# Replacements in a nanobody against a Chitinibacteraceae protein

The target is a carboxypeptidase regulatory-like domain-containing protein from Chitinibacteraceae.

Target sequence: MTRFRKMGTYGALWLALAAPLFAADPAAQPNFVTGGVGDEELASLNAVKPQYNVRLLLTQKDGAYIAGVPVTIVDRKGATVLEAESKGPHLFVQLPDGSYRISATYEGKTLARSVSVKGNAARNVHFAW

Starting nanobody: QVQLVESGGGLVQAGGSLRLSCAASGRTSSIFSMGWFRQAPGKEREFVAVVFWLGGITDYAHSVKGRFTISRDNAKNTVYLQMNSLKPEDTAVYYCAVQTAGSKSGKYDYWGQGTQVTVSS

In silico complex, binder last:
Amino acid sequence: MTRFRKMGTYGALWLALAAPLFAADPAAQPNFVTGGVGDEELASLNAVKPQYNVRLLLTQKDGAYIAGVPVTIVDRKGATVLEAESKGPHLFVQLPDGSYRISATYEGKTLARSVSVKGNAARNVHFAW
Amino acid sequence: QVQLVESGGGLVQAGGSLRLSCAASGRTSSIFSMGWFRQAPGKEREFVAVVFWLGGITDYAHSVKGRFTISRDNAKNTVYLQMNSLKPEDTAVYYCAVQTAGSKSGKYDYWGQGTQVTVSS
């Protein structure tokens, strides 16, 4: 009992265990980045782009960029895997292998696209309103 | 500041082809997209085609899709508009435009001088 003082050392690993399932990896929490307003944000997105396998571009029909777009991604079972608002024309997300449906809404109009993700092959998705 | 120089306009018979070029110079590291617009006499300027720098995605106005192709040469900061199967209604002044990452949403910041394209029947 005392060995597990508020401890739950879960499995009481002596001390060796470093961060099993229980430890949160802060790098694993942000599954996405968004932005691209201003030179500095654009440069930062370009630098991290290879870490993301689904890459959204959000614009008007004439190519003018937009921001503040609610984006929802659901998996094949309909479970929500991302719910975020864009902070610029770009939203990059790292998704596990699988099939997804991506929805984005601008000025009351919702556009949607289905994508299949496999490995690190990038999927570029352009929504234009 | 970005400066844009268009070239390649001219007179061509219907069904023919032209290739427009737009060379960008100045602060080109901030380019978000480059595009083509056109304006016929008495009409409003209209979107034709765009290429986005990050990712290389392209898009087109419905009226030119399948006939026009936009491409870019990253080494020269130059975009091209290959115009095939030209029609008299394609007659216009064609403008190159740039949207920089620092611009406000909905704006293209810099525009070229325009190049005339005339398609005769």

All structures and binding changes described here are computational predictions, not experimental observations.

## Lys104→Ser/Asp109→Ser

After Lys104→Ser/Asp109→Ser in CDR3, the binder is predicted to hold the target about as tightly as the starting design does. Lys104 only grazes target Tyr65, and neither Asp109 nor the new serines make a steady contact, so both charges seem dispensable. Binder Ser105 loses a hydrogen bond without evident cost. The starting design is kept.

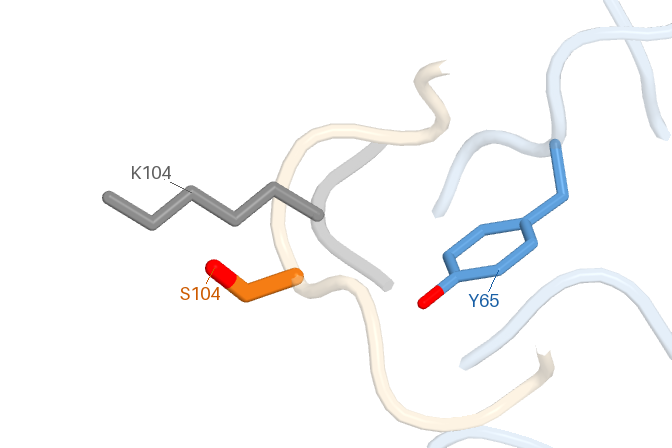
Lys104→Ser beside target Tyr65, with the old side chain gray, the new one orange and the target blue. The close-ups each come from a single predicted structure, whose polar contacts are dashed; the text goes by what most predictions agree on, which may be fewer bonds.

## Ser30→Asn/Val50→Pro

In predicted binding, the Ser30→Asn/Val50→Pro mutant is severely impaired relative to the starting design. Ser30 in CDR1 lightly touches target Asp39 and Leu42, and Val50 in CDR2 brushes target Gly63. The mutant cannot be placed reliably, and such slight contacts do not explain why. Proline may disturb the binder's strand, but it is not tested alone.

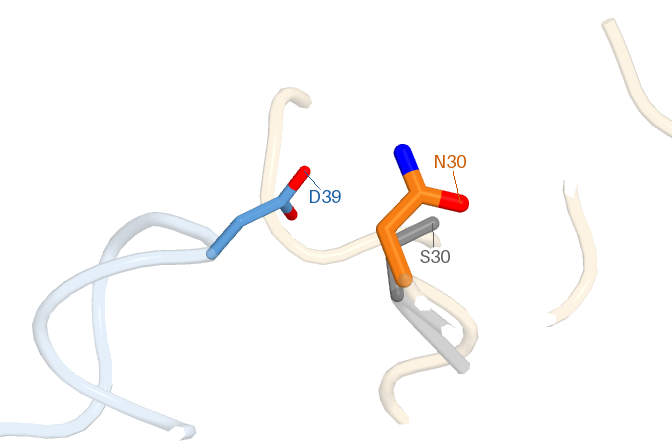
Ser30→Asn near target Asp39, overlaid on the earlier pose.

## Phe52→Tyr/Ser105→Ala

For Phe52→Tyr/Ser105→Ala, computed binding is weaker than that of the starting design. Phe52 in CDR2 originally rests against target Leu57, Thr59, Gly63 and His126, while Ser105 in CDR3 hydrogen-bonds to the backbone of target Tyr65. The mutant shifts, and the new residues meet target Pro30 and Gln29, respectively. The added hydroxyl may fit poorly in the ring's original site.

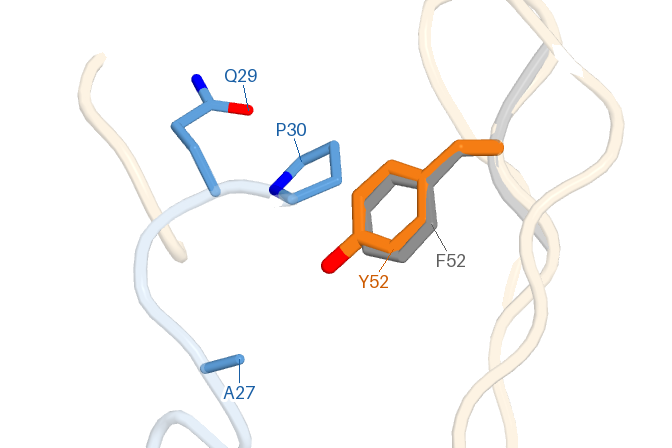
Phe52→Tyr with target Ala27, Gln29 and Pro30, the old binder overlaid on the new pose.

## Phe32→Trp/Ala101→Phe

After Phe32→Trp/Ala101→Phe, the binder is expected to grip far more loosely than the starting design, and no dependable complex emerges. Phe32 in CDR1 lies among target Leu57, Tyr65, Pro89 and His90. Ala101 in CDR3 fits against target Gly38 and Leu42, sharing a backbone hydrogen bond with the glycine. Either enlargement could crowd these close contacts.

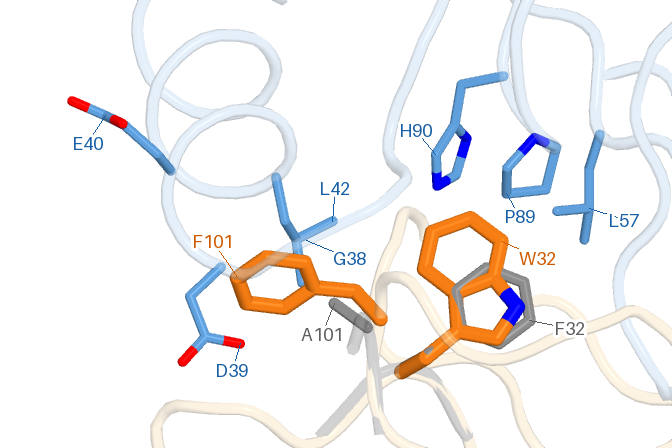
Phe32→Trp/Ala101→Phe on the earlier pose, with target Gly38, Leu42, Leu57, Pro89 and His90.

## Asp59→Tyr/Ser103→Phe

Modelled binding of Asp59→Tyr/Ser103→Phe is greatly impaired compared with the starting design. Asp59 in CDR2 touches target His126, and the backbone of Ser103 in CDR3 hydrogen-bonds to target Tyr65. Aromatic rings may be too bulky to replace these small polar groups, although the mutant's uncertain placement leaves the cause open.

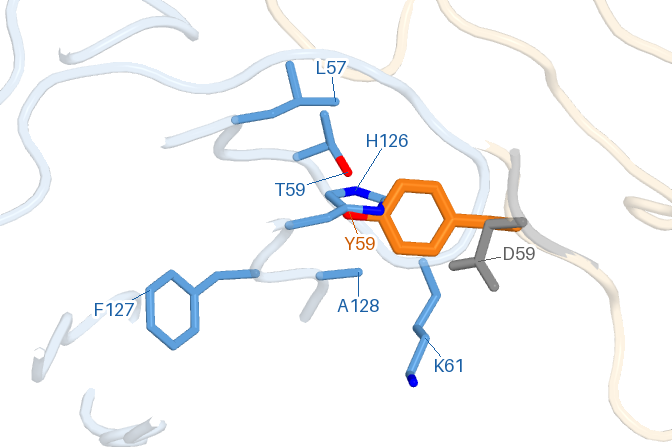
Asp59→Tyr on the earlier pose, near target Thr59, Lys61, His126 and Ala128.

## Ala101→Phe/Gly102→Ala

The Ala101→Phe/Gly102→Ala mutant has far weaker predicted binding than the starting design, with no reliable pose. Both CDR3 positions originally lie by target Gly38, where a phenyl ring at binder position 101 could force the hydrogen-bonded backbones apart. Losing the flexibility of Gly102 may also contribute.

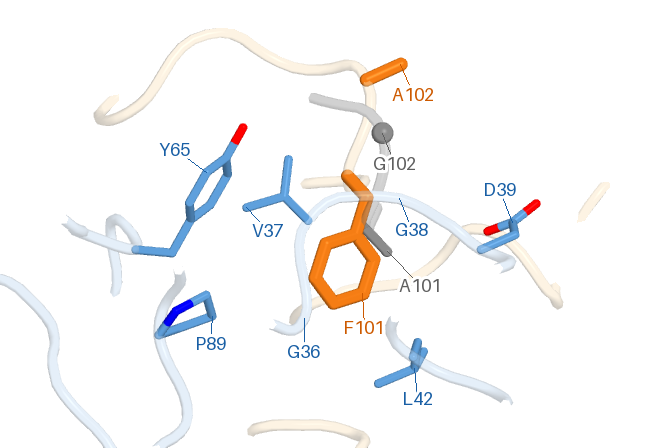
Ala101→Phe/Gly102→Ala beside target Gly38, Asp39, Leu42 and Tyr65.

## Gly102→Leu/Ser105→Arg

With Gly102→Leu/Ser105→Arg, the binder is predicted to hold on about as firmly as the starting design. Leu102 packs against target Asp39, which glycine only brushes. Arg105 lies along target Tyr65, Ile66 and Ala67, bonding to the backbone of Ala67 where serine bonds to that of Tyr65.

Binder Gly106 gains a hydrogen bond to target Tyr65, while binder Ala101 loses one. Gains and losses may cancel, and the starting design remains the best design so far.

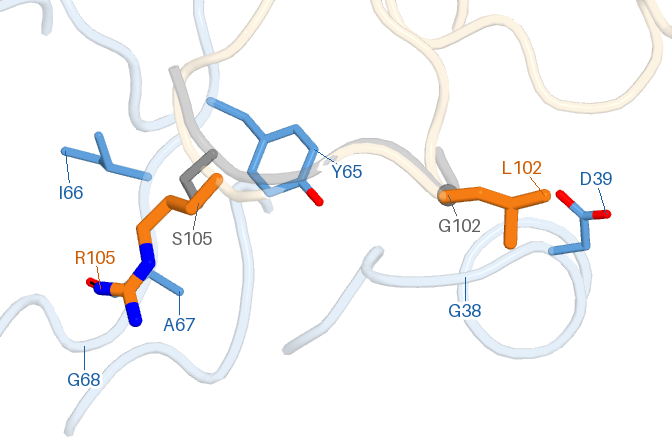
Gly102→Leu/Ser105→Arg with target Asp39, Tyr65, Ile66 and Ala67.

## Gly102→Tyr/Lys104→Tyr

In computed binding, Gly102→Tyr/Lys104→Tyr is sharply impaired against the starting design. The original residues make only glancing contacts, which do not explain why the mutant lacks a credible pose. Leucine is accommodated at position 102 in the preceding mutant, so the trouble may lie in fitting rigid rings into this loop.

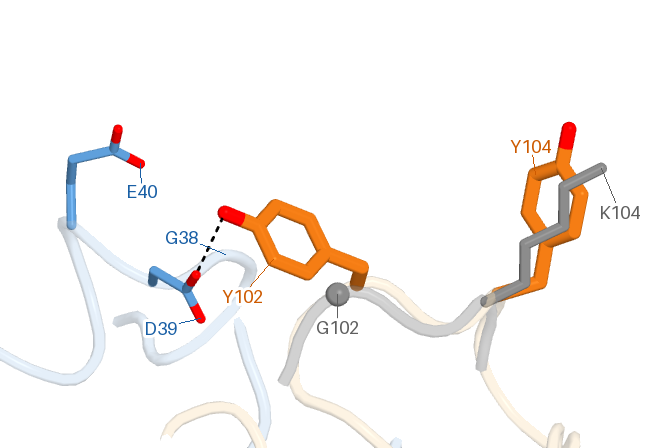
Gly102→Tyr/Lys104→Tyr near target Gly38, Asp39 and Glu40.

## Phe52→Tyr/Tyr108→Phe

For Phe52→Tyr/Tyr108→Phe, predicted binding is far weaker than that of the starting design, and the complex is poorly defined. Tyr108 in CDR3 hydrogen-bonds to the backbone of target Asp62 through a hydroxyl that phenylalanine lacks. Tyr52 again accompanies a loss, but neither replacement is isolated.

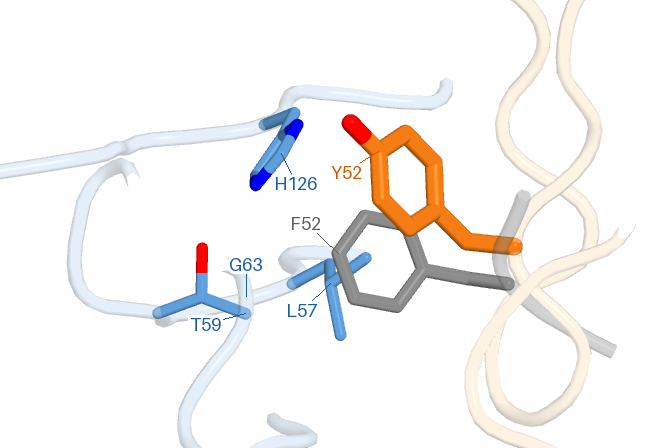
Phe52→Tyr among target Leu57, Thr59, Gly63 and His126.

## Ile57→Phe/Gln99→Val

After Ile57→Phe/Gln99→Val, the binder is predicted to hold the target far more tightly than the starting design does. In CDR2, Ile57 touches target Leu57 and His126, whereas Phe57 lies along target Asn124, Val125 and His126. A flat ring plausibly covers this strand better. In CDR3, Val99 keeps contact with target Tyr65 but gives up glutamine's hydrogen bond to its backbone.

Binder Ser33 gains a hydrogen bond to the backbone of target Gly63, and binder Val50 settles against the same glycine, while binder Phe37 and Leu54 shed contacts. The credit cannot be divided between the replacements. Both are carried forward in the best design so far.

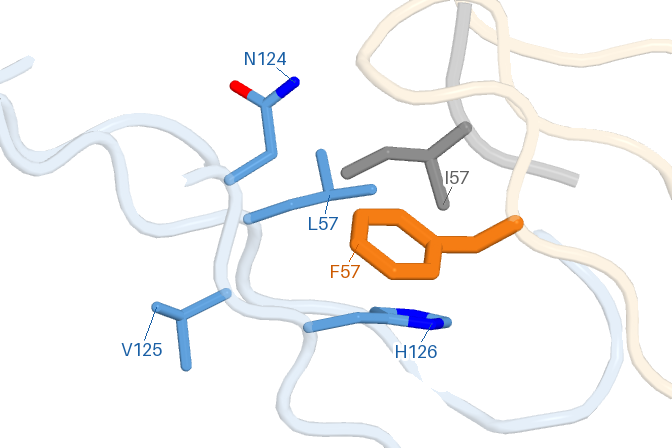
Ile57→Phe with target Leu57, Asn124, Val125 and His126.

## Phe32→Thr/Ala101→Leu

Modelled binding of Phe32→Thr/Ala101→Leu is heavily impaired relative to the best design so far, and its new contacts cannot be assigned. Threonine probably cannot fill the space Phe32 occupies among target Leu57, Thr59, Tyr65 and Pro89. Leucine at position 101 may obstruct the approach to target Gly38.

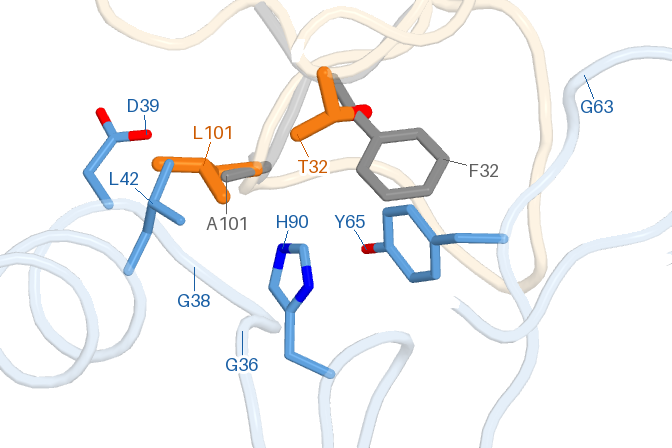
Phe32→Thr/Ala101→Leu on the earlier pose, with target Gly38, Leu42, Tyr65 and His90.

## Phe57→Ser/Gly106→Ile

The Phe57→Ser/Gly106→Ile mutant has far weaker computed binding than the best design so far, with no trustworthy placement. Serine removes the ring covering target Asn124 to His126. Gly106 in CDR3 shares a backbone hydrogen bond with target Tyr65, which a branched side chain might disrupt. Either change could account for the loss.

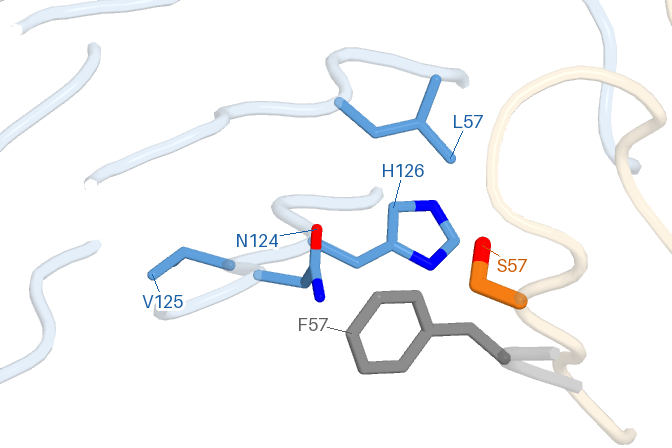
Phe57→Ser beside target Leu57, Asn124, Val125 and His126.

## Phe32→Tyr/Asp59→Glu

With Phe32→Tyr/Asp59→Glu, the binder is expected to grip more tightly than the best design so far. Tyr32 keeps the ring's contacts with target Tyr65 and Pro89, trades target Leu57 and Thr59 for Gly36, Leu42 and His90, and hydrogen-bonds to the Gly36 backbone. Glu59 touches target Lys61, as Asp59 does by this stage. Binder Ala101 loses its bond to target Tyr65.

Anchoring a packed ring through its hydroxyl is a plausible source of the gain, although glutamate may share the credit. Both replacements are carried forward.

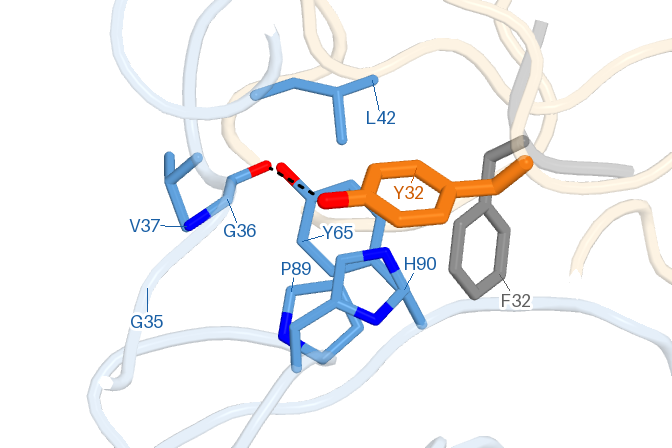
Phe32→Tyr among target Gly36, Leu42, Tyr65, Pro89 and His90.

## Arg27→Lys/Ala101→Phe

In predicted binding, Arg27→Lys/Ala101→Phe is severely impaired against the best design so far, and no convincing complex forms. Arg27 in CDR1 makes a salt bridge with target Asp39, which lysine could in principle preserve. Suspicion falls more on Phe101, since every mutant that enlarges Ala101 fares much worse, though always with a second replacement.

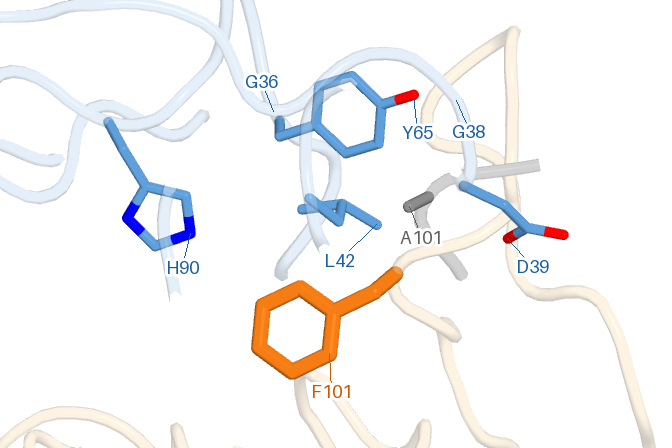
Ala101→Phe near target Gly38, Asp39, Leu42 and Tyr65.

## Tyr32→His/Val50→Ile

For Tyr32→His/Val50→Ile, modelled binding is weaker than that of the best design so far. His32 retains tyrosine's partners, including the bond to target Gly36, and Ile50 still meets target Gly63. However, binder Ser33 and Tyr108 lose their contacts with that glycine. Isoleucine may crowd the spot, or the smaller, more polar histidine may pack less well.

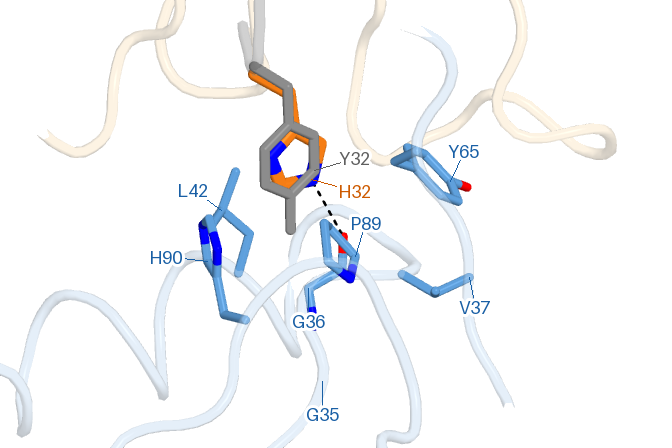
Tyr32→His with target Gly36, Leu42, Tyr65, Pro89 and His90.

## Gly55→Tyr/Thr100→Phe

After Gly55→Tyr/Thr100→Phe, the binder is predicted to hold on more loosely than the best design so far. In CDR2, Tyr55 reaches target Lys49 and hydrogen-bonds to target Asn124, which glycine hardly touches. In CDR3, Phe100 merely grazes target Tyr65, as threonine does.

Hydrogen bonds from binder Ser29 and Ser30 replace the Arg27 salt bridge to target Asp39, while binder Phe52 and Leu54 lose contact with target Leu57 and Arg55, respectively. The new contacts apparently fail to repay these losses.

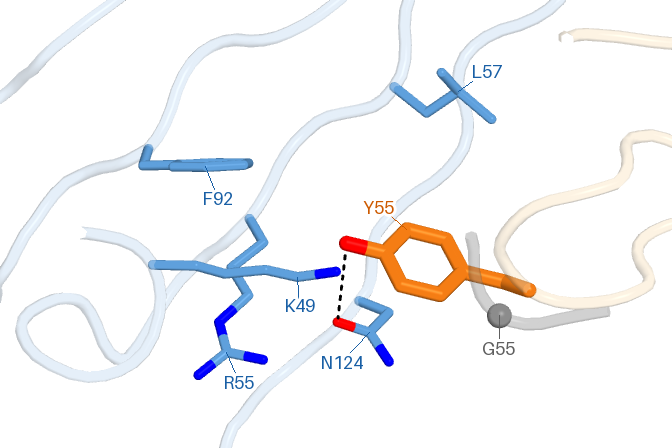
Gly55→Tyr near target Lys49, Arg55, Phe92 and Asn124.

## The resulting design

The best design overall carries Phe32→Tyr/Ile57→Phe/Asp59→Glu/Gln99→Val and is predicted to bind far more strongly than the starting nanobody, with a confidently modelled interface.

Final sequence: QVQLVESGGGLVQAGGSLRLSCAASGRTSSIYSMGWFRQAPGKEREFVAVVFWLGGFTEYAHSVKGRFTISRDNAKNTVYLQMNSLKPEDTAVYYCAVVTAGSKSGKYDYWGQGTQVTVSS

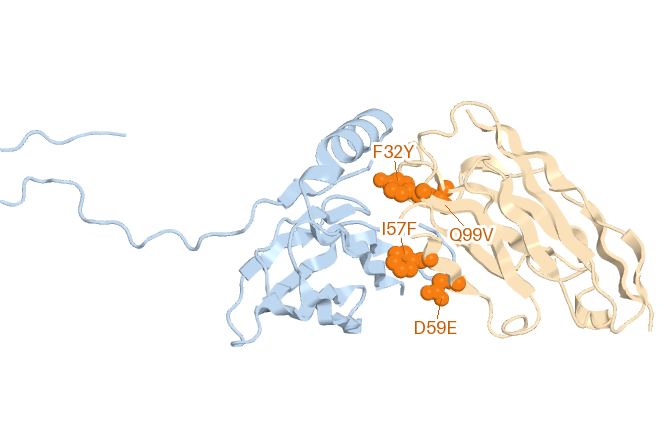
The whole complex, with the target pale blue, the binder pale orange and the replaced side chains as orange spheres.

## What the target wants from a binder

The predictions favor aromatic rings at three binder positions: tyrosine at 32, bonding to target Gly36; phenylalanine at 52, against target Leu57, Thr59 and His126; and phenylalanine at 57, along target Asn124 to His126. The favored design also sets Val99 against target Tyr65, Glu59 by target Lys61 and Arg27 by target Asp39. Binder Ser33, Ala101, Gly106 and Tyr108 hydrogen-bond to the backbone of the target's loops and appear worth preserving.

The predictions disfavor bulk at binder position 101 most consistently. Tyrosine at 52, proline at 50, and tryptophan, threonine or histidine at 32 also accompany losses, as do new aromatic rings across positions 100 to 104. Because the replacements come in pairs, each preference is an inference. Added contacts alone do not ensure stronger predicted binding, particularly when they displace existing ones.